# Designing a helical minibinder against a ferritin-like protein

A phenylalanine lies exposed on a helix of our target, with a second one a turn away and charged side chains all around. The target is a ferritin-like domain-containing protein from Parvularcula, and facing it is a minibinder of 71 residues.

Here is the target: MSNFGTLKELYVDQLQDNYSANKQMASILADFEGVVETPKLKQYLRNSHDKIVEHQTTLETVIKSHDADPNGEHCKGMQGLVREGRAHGLEPEFSDKKVQEAAIIAQLNRMNHYGLAGYGTTKAMAQELGLERDQQLIQKGLDDIYDGDRFVSFLAEERINEQAAA

And the starting binder: MSRELEKALDELLFLAKYEAKNGDPDNEEDRRVAQELIREFLEHKGITEEDLEELSKKNDEFREFRKRFRI

This is the structural model for those sequences.
């Protein structure tokens, strides 16, 4: 049962939510990597997975530094996004692998933006609370998510142009 | 320099930085991924060899990326 009597309590709850989101996203990234064939998309998925695992470790450390359990929340938002990602990117039959990859990229965009929102929110709370080390660690994760999202957006744009040129 | 070319070169620098951060230039597959990505981007945006060489003169990090990834 969540009890938010202070900003600090809400902040810790939001960190736990981000941790849960990262754990859930890591699983589907591995599954996406297993089905895609385009080398740069496969590289992206592998790198994104590795970064999410790194972010999990960082968030675990930050949460524990506040005497809290990293597993204290379950992110229903990312749960829904992961379910949609599987339903649209993995479960359908695709006669054209390129179409499957386009579907996967669309789902990656959604999950990345969810992460940007979660990290951006906790960064702002850390700043308000004067938690400079927390803020720096969250910023590093936010920068990684931002760069990954920018790269996957490039991949989405490139695929549209390839189809136009065909 | 046109506004469109300036934007394309900024994107190129981002792609190079991303690949340098996330790829291993000593790994043949990683080099090939970066080479193909950059070549396709240059062709799509119409970035000429002259543009590329000029950017390399102005940006040490990009020049080093090109050397390490053989681009």
């Amino acid at each position: 049962m969540s009890n938010f009597g202070t900003l600090k309590e809400l902040y810790v709850d939001q960190l736990q939510d981000n941790y849960s989101a990262n754990k859930q996203m890591a699983s589907i990234l591995a599954d996406f990597e297993g089905v895609v064939e385009t080398p740069k998309l496969k590289q992206y998925l592998r790198n994104s997975h590795d970064k999410i695992v790194e972010h999990q470790t960082t968030l675990e450390t930050v949460i524990k530094s506040h005497d809290a359990d990293p597993n204290g929340e379950h992110c229903k938002g990312m749960q829904g996004l992961v379910r949609e990602g599987r339903a649209h990117g993995l479960e359908p039959e695709f006669s054209d692998k390129k179409v499957q990859e386009a579907a996967i990229i669309a789902q990656l965009n959604r999950m990345n933006h969810y992460g940007l929102a979660g990290y951006g929110t906790t960064k702002a709370m850390a700043q308000e609370l004067g938690l400079e080390r927390d803020q720096q660690l969250i910023q590093k994760g936010l920068d990684d998510i931002y760069d990954g999202d920018r790269f996957v957006s490039f991949l989405a744009e490139e695929r549209i142009n390839e189809q136009a040129a065909a | 320099m046109s506004r469109e070319l300036e934007k394309a070169l900024d994107e190129l620098l981002f792609l190079a930085k991303y690949e340098a951060k996330n790829g291993d230039p000593d790994n043949e597959e990683d080099r090939r991924v970066a080479q193909e990505l950059i070549r396709e981007f240059l062709e799509h945006k119409g970035i000429t060899e002259e543009d590329l060489e000029e950017l390399s003169k102005k940006n040490d990090e990009f020049r080093e990326f090109r050397k390490r990834f053989r681009i």

None of these binders has been made or tested, so every structure and binding effect is a prediction.

At the start, the binder's Phe14, Leu15 and Tyr18 on helix 1, with Leu37 and Phe41 on helix 2, cover that aromatic pair, the target's Phe151 and Phe154. Salt bridges and hydrogen bonds line the rim. A script picks mutations in the binder, and we compare each mutant with its parent, the best design so far.

## 1. Isoleucine in place of Leu15

With isoleucine in place of Leu15, we get a poorer predicted binder. Leucine reaches from helix 1 to both target phenylalanines, whereas isoleucine keeps Phe154 and loses Phe151. The two side chains are the same size, so the likely problem is shape: isoleucine branches closer to the backbone.

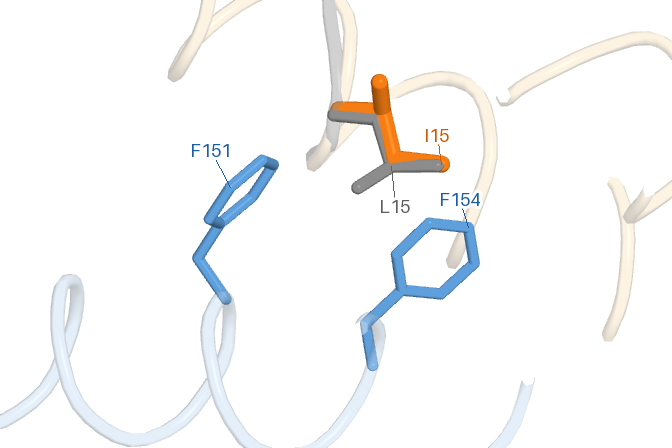
Isoleucine (new side chain, orange) in place of Leu15 (old side chain, gray), with target Phe151 and Phe154 in blue. Each close-up shows one of several predicted models, with close polar atoms joined by dashes; the discussion ignores those that don't recur across predictions.

## 2. Glutamate in place of Phe14, phenylalanine in place of Tyr18

The modelled interface deteriorates sharply under these two helix 1 mutations. Both original rings rest against the target's Asp147 and Phe151, and Phe14 also meets its Arg150. The mutant cannot be placed reliably. A carboxylate beside Asp147 may be unwelcome, but we cannot separate that from the missing tyrosine hydroxyl.

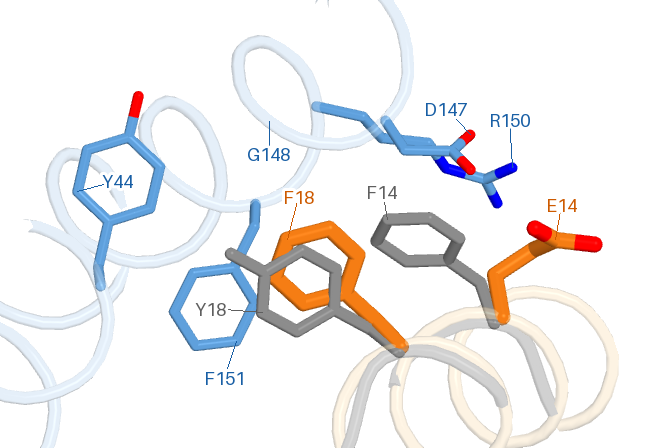
Glutamate in place of Phe14 and phenylalanine in place of Tyr18, laid onto the parent's pose by target Asp147, Arg150 and Phe151.

## 3. Glycine in place of Asn22

Put glycine in place of Asn22, at the end of helix 1, and the mutant is expected to be a much weaker binder. The backbone hydrogen bond to the target's Asn47 survives, but the packing against it goes. A new salt bridge from binder Lys21 to target Asp147 does not compensate. Glycine may also loosen the helix end.

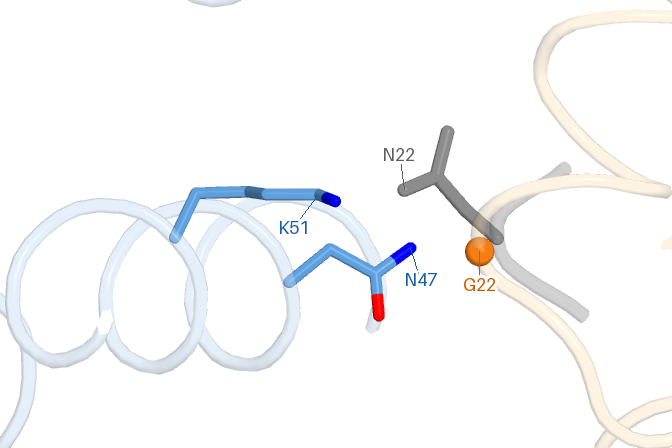
Glycine in place of Asn22, with target Asn47 and Lys51.

## 4. Lysine in place of Glu11

This charge reversal on helix 1 is inferior by the score. Glutamate pairs with the target's Arg150, while lysine pairs with its Glu157. Binder Lys21 gains a bridge to target Asp147, but binder Phe14 and Asn22 lose their packing on target Asp147 and Asn47, respectively. Perhaps a positive charge near Arg150 nudges the helix out of position.

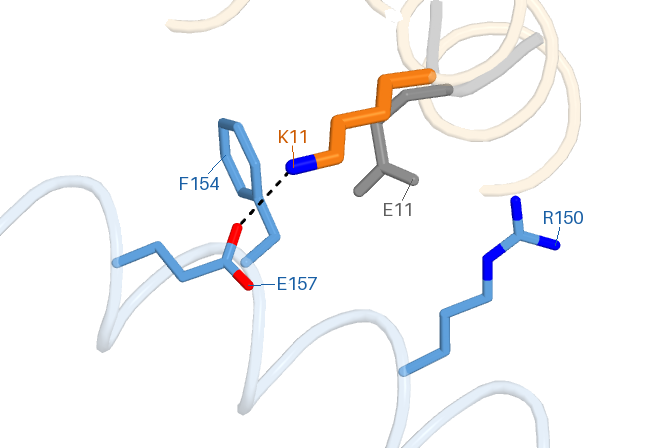
Lysine in place of Glu11, with target Arg150, Phe154 and Glu157.

## 5. Serine in place of Glu19, arginine in place of Asn22

Here the modelled interaction gets much weaker. In the parent, these helix 1 residues make hydrogen bonds to the target's Gln43 and Asn47, respectively, and the mutant has no dependable pose. Serine could be too short, or arginine too bulky and too close to the target's positive charges.

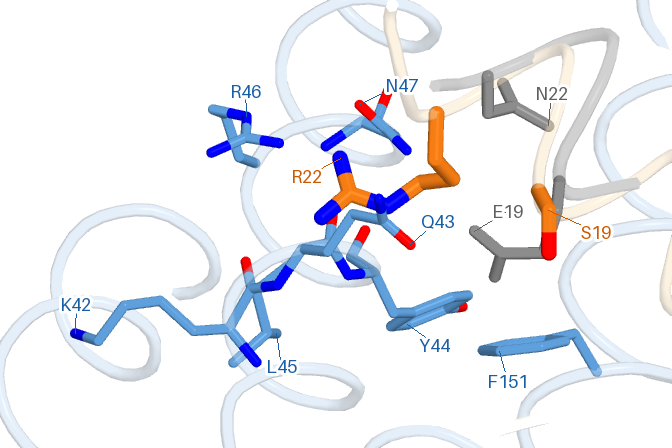
Serine in place of Glu19 and arginine in place of Asn22, overlaid on the parent's pose near target Gln43, Arg46 and Asn47.

## 6. Alanine in place of Phe41

Alanine in place of Phe41, on helix 2, makes a poorer predicted binder. The ring lies against the target's Phe154, while alanine's methyl group finds no lasting partner. Binder His44 also lets go of target Asn161, although binder Asp30 picks up target Gln43. The ring probably helps seat this end of the helix.

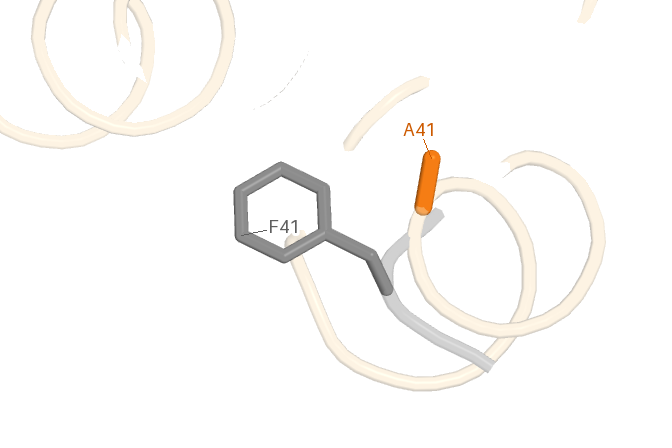
Alanine in place of Phe41, with the parent laid onto the mutant's pose and no target residue near enough to draw.

## 7. Leucine in place of Gly23

This mutant is far inferior by the score. Gly23 sits in the loop after helix 1 and only grazes the target's Gln43, yet with leucine there, no clear docking emerges. The turn may need a backbone shape that glycine adopts easily, or it may lack room for a large side chain.

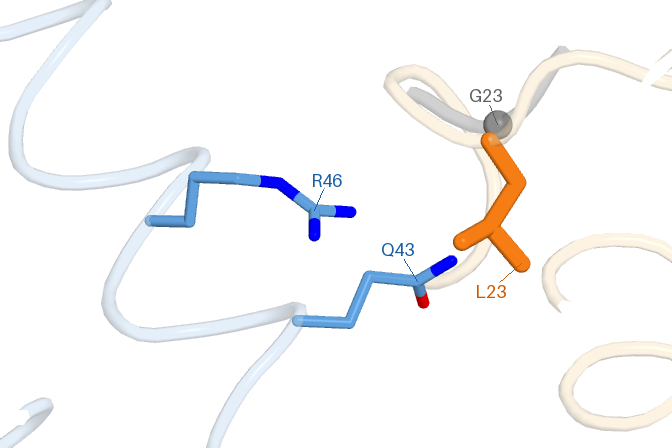
Leucine in place of Gly23, set onto the parent's pose beside target Gln43 and Arg46.

## 8. Methionine in place of Glu11

With methionine in place of Glu11, the modelled interface improves. The salt bridge to the target's Arg150 gives way to packing against its Phe154, so a flexible, nonpolar side chain plausibly extends the cover over the aromatic patch. Arg150 still has a partner in the binder's Asp10. This mutant becomes the parent.

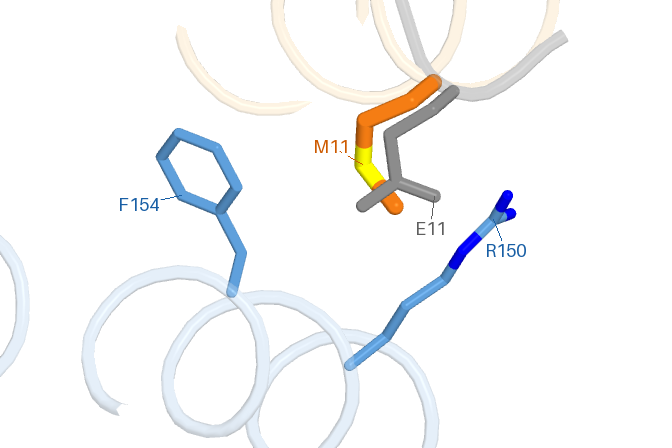
Methionine in place of Glu11, with target Arg150 and Phe154.

## 9. Glutamate in place of Asp10, arginine in place of His44

Predicted binding is essentially unchanged. In the new parent, Asp10 on helix 1 pairs with target Arg150, and His44 on helix 2 hydrogen-bonds to target Glu158. Glutamate merely brushes Arg150, and arginine skims the target's Phe154 and Glu158. These rim bonds may be worth little where water competes for them. We keep the parent.

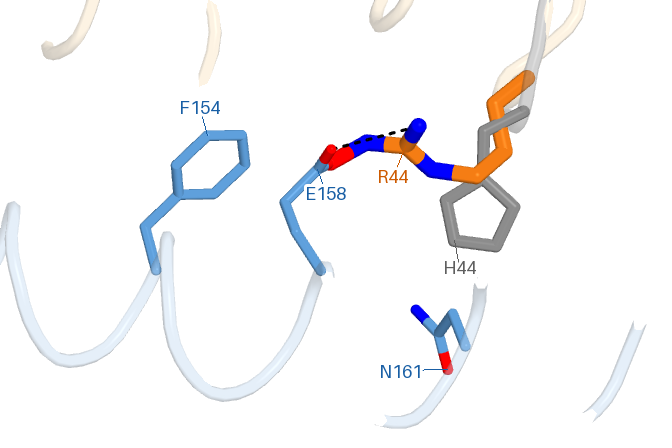
Arginine in place of His44, with target Phe154, Glu158 and Asn161.

## 10. Histidine in place of Leu15, valine in place of Phe41

The double mutant is expected to be a far weaker binder. Leu15 and Phe41 converge on the target's Phe154 from different helices, and Leu15 also touches its Phe151. With one made more polar and the other smaller, the binder's placement becomes uncertain, presumably because the hydrophobic centre no longer fits.

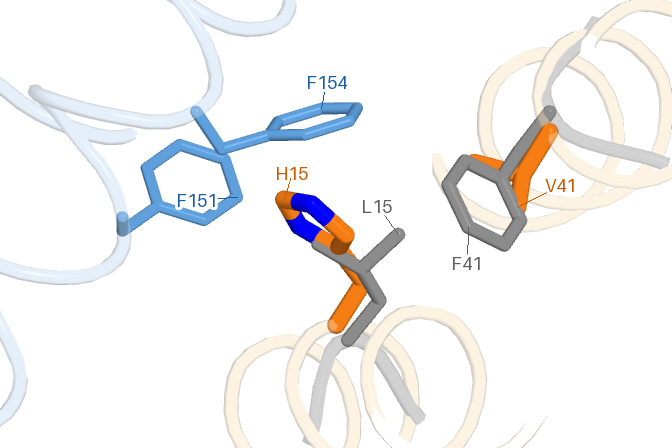
Histidine in place of Leu15 and valine in place of Phe41, laid onto the parent's pose at target Phe151 and Phe154.

## 11. Isoleucine in place of Asp10, asparagine in place of Phe14

Together these give a much poorer predicted binder. The target's Arg150 loses both its acidic partner and the ring beside it, which also covers target Asp147 and Phe151. No trustworthy pose remains. Small, polar asparagine seems an unlikely substitute for that ring, though either mutation could be responsible.

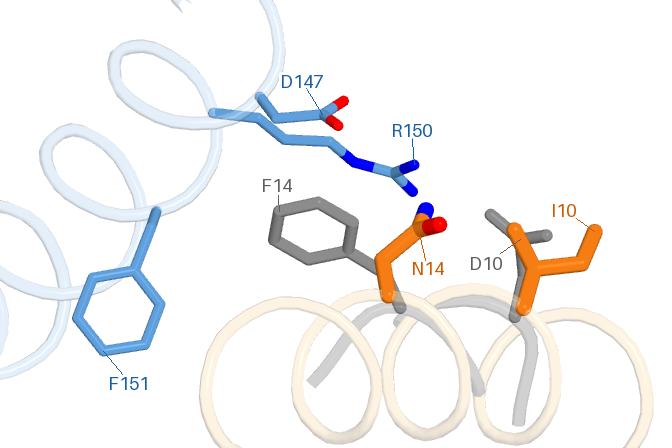
Isoleucine in place of Asp10 and asparagine in place of Phe14, overlaid on the parent's pose by target Asp147, Arg150 and Phe151.

## 12. Lysine in place of Leu15, valine in place of Glu19

The modelled interface deteriorates badly. In this parent, Glu19 only lightly touches the target's Gln43 and Phe151, while Leu15 sits on both target rings. Burying lysine's charge there would be costly, and valine is a poor helix former, but the mutant's pose is too uncertain to support either explanation.

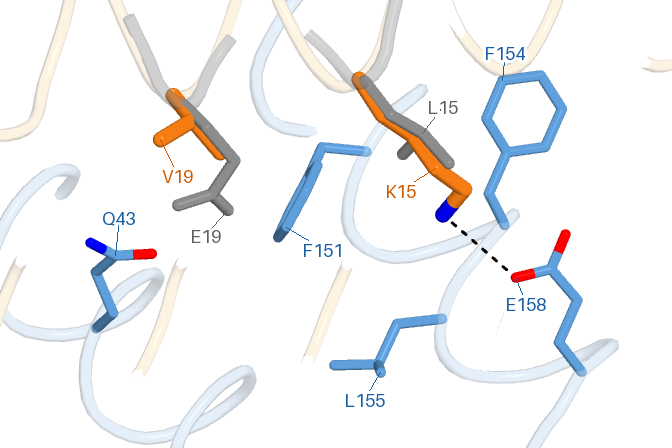
Lysine in place of Leu15 and valine in place of Glu19, with target Gln43, Phe151 and Phe154.

## 13. Tyrosine in place of both Asp10 and Phe14

By the score, the two tyrosines are far inferior. One removes the charge that pairs with target Arg150, and the other adds a hydroxyl to the ring lying against target Asp147, Arg150 and Phe151. The complex loses any well-defined arrangement. Crowding is possible, but we cannot blame either tyrosine alone.

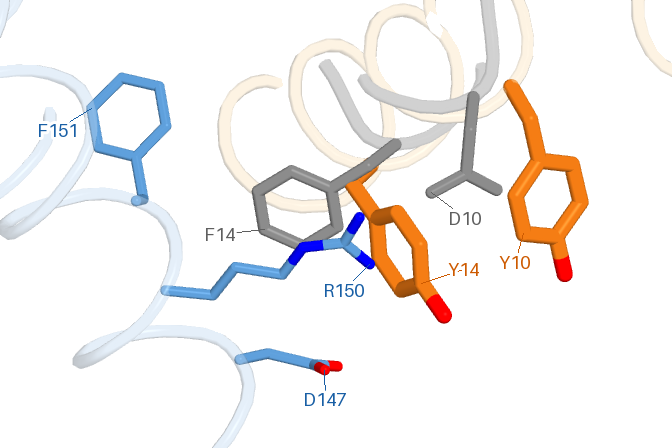
Tyrosines in place of Asp10 and Phe14, set onto the parent's pose near target Asp147, Arg150 and Phe151.

## 14. Glutamine in place of Asp10, aspartate in place of Glu19

With this pair, the modelled interaction gets far weaker. Glutamine cannot form Asp10's salt bridge to target Arg150, and aspartate shortens a side chain that just reaches target Gln43 and Phe151. No reliable pose is found. The contacts hardly explain so large a drop, though aspartate's low helix propensity may contribute.

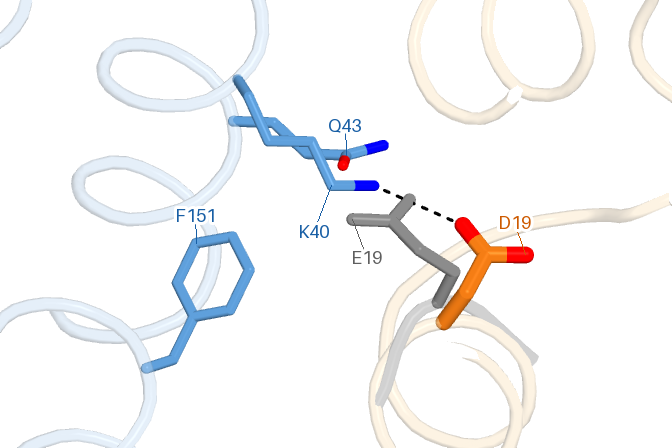
Aspartate in place of Glu19, with target Lys40, Gln43 and Phe151.

## 15. Arginine in place of His44

On its own, arginine in place of His44 leaves predicted binding about level. The hydrogen bond to target Glu158 gives way to glancing contact with that residue and target Asn161. Taken with mutant 9, this suggests that glutamate is also tolerated at binder position 10. The parent keeps its histidine.

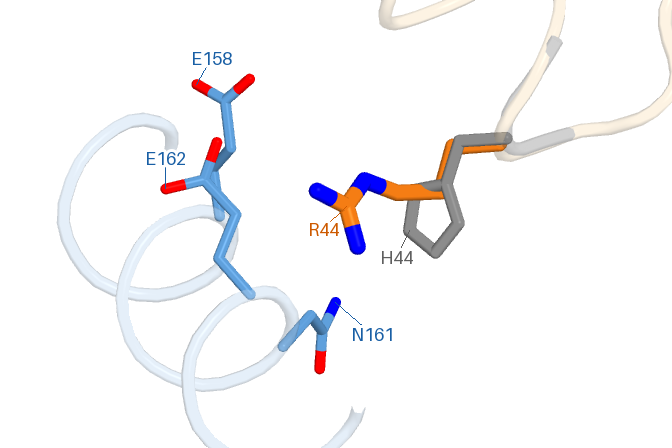
Arginine in place of His44, with target Glu158, Asn161 and Glu162.

## 16. Isoleucine in place of Leu15, alongside Met11

On the current parent, this mutation gives a much poorer predicted binder. Once more, isoleucine holds target Phe154 but loses Phe151. Elsewhere, target Lys40 switches its salt bridge from binder Glu40 to Glu19, Glu40 turns to target Arg159, and binder Phe41 meets target Glu158. These new contacts apparently cannot replace a good central fit.

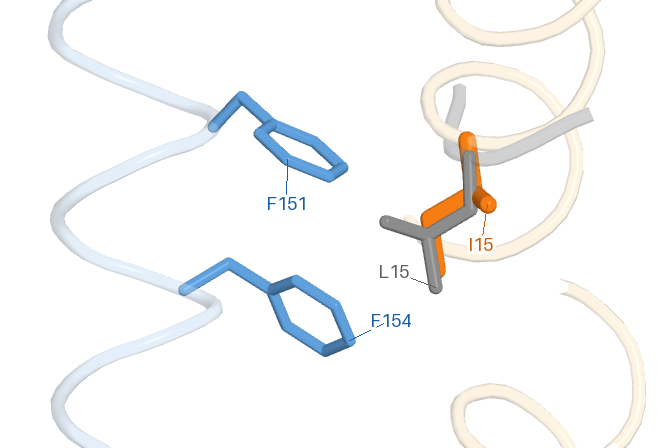
Isoleucine in place of Leu15, with target Phe151 and Phe154.

## 17. Isoleucine in place of both Val33 and Leu37

This helix 2 mutant is expected to be a stronger binder. Ile33 keeps valine's contacts with the target's Pro39 and Lys40 and extends to its Gln43. Ile37 touches target Lys40, Phe151 and Phe154, just as leucine does. The extra carbon at position 33 may fill a gap, but neither mutation is tried alone. Both join Met11 in the new parent.

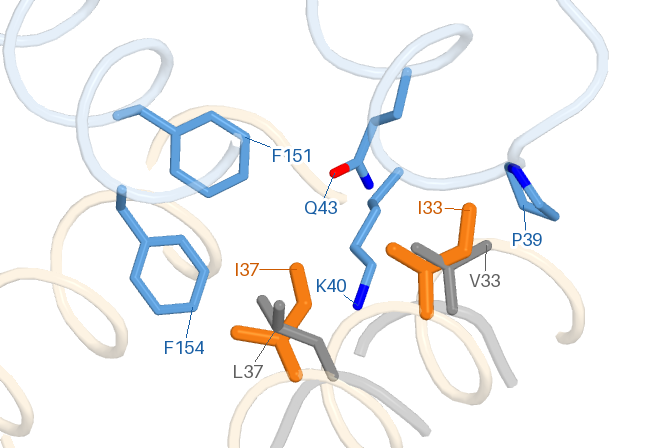
Isoleucines in place of Val33 and Leu37, with target Pro39, Lys40, Gln43, Phe151 and Phe154.

## 18. Alanine in place of Arg68, glycine in place of Arg70

The modelled interaction gets much weaker. Binder position 68 is in helix 4 and position 70 in the loop beyond, and neither holds a steady contact with the target before or after. The contacts therefore offer no explanation, though an effect on the binder's fold or overall charge is conceivable.

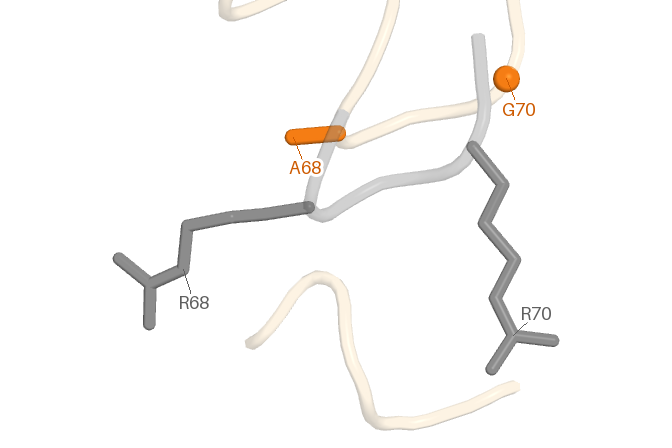
Alanine in place of Arg68 and glycine in place of Arg70, with no target residue close enough to show.

## 19. Isoleucine in place of Leu15, histidine in place of Phe41

This combination is inferior by the score. Histidine preserves the ring contact with target Phe154, while isoleucine again keeps Phe154 and misses Phe151. Binder Met11 regains packing on Phe154 that the current parent lacks, and binder Asn22 loses its backbone hydrogen bond to target Asn47. Earlier mutants make isoleucine a suspect, but histidine's share is unknown.

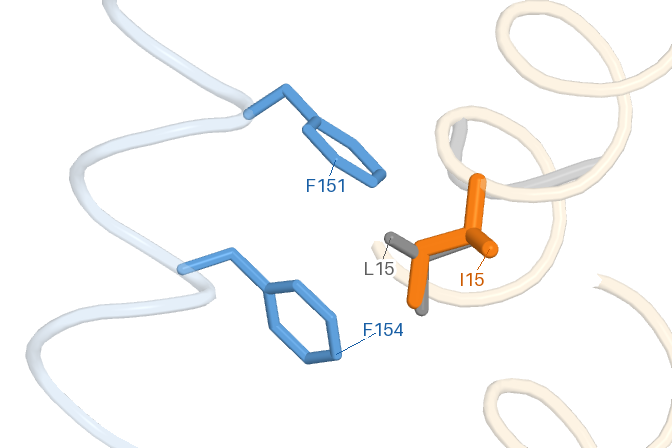
Isoleucine in place of Leu15, beside target Phe151 and Phe154.

## The resulting design and what the target wants

The best design is mutant 17, with methionine in place of Glu11 and isoleucine in place of both Val33 and Leu37. It is a far better predicted binder than the start, and its interface is modelled with confidence.

Its sequence is: MSRELEKALDMLLFLAKYEAKNGDPDNEEDRRIAQEIIREFLEHKGITEEDLEELSKKNDEFREFRKRFRI

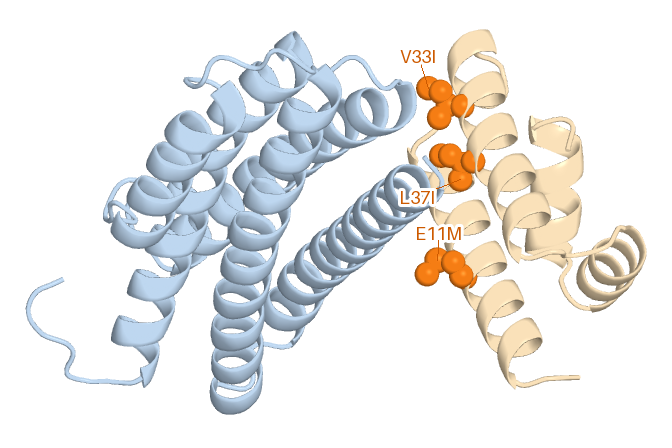
The whole final complex, with the target pale blue, the binder pale orange and the side chains that differ from the start as orange spheres.

So what do the predictions favor? At the centre, they favor a close hydrophobic cover over the target's Phe151 and Phe154. The binder's Leu15 and Ile37 each span both rings, Phe14 and Tyr18 lie against Phe151, and Phe41 meets Phe154. The clearest preferences are leucine over isoleucine at position 15 and phenylalanine over alanine at 41. Nearby, methionine beats glutamate or lysine at 11, and isoleucines at 33 and 37 are favored as a pair.

Around the rim, the favored design offers polar partners. Binder Asp10, Lys21, Asp30 and Glu40 pair with target Arg150, Asp144, Arg46 and Lys40, respectively, while binder Glu19 and Asn22 hydrogen-bond to target Gln43 and Asn47. An acid at binder position 10 looks prudent, although it is only ever removed alongside another mutation. Position 44 accepts histidine or arginine.

The predictions argue against glycine in place of Asn22, bulk at the binder's Gly23 and removing both Arg68 and Arg70 from its tail. On the evidence of paired mutations, they also discourage polar or charged side chains at binder positions 14 and 15, over the target's aromatic patch.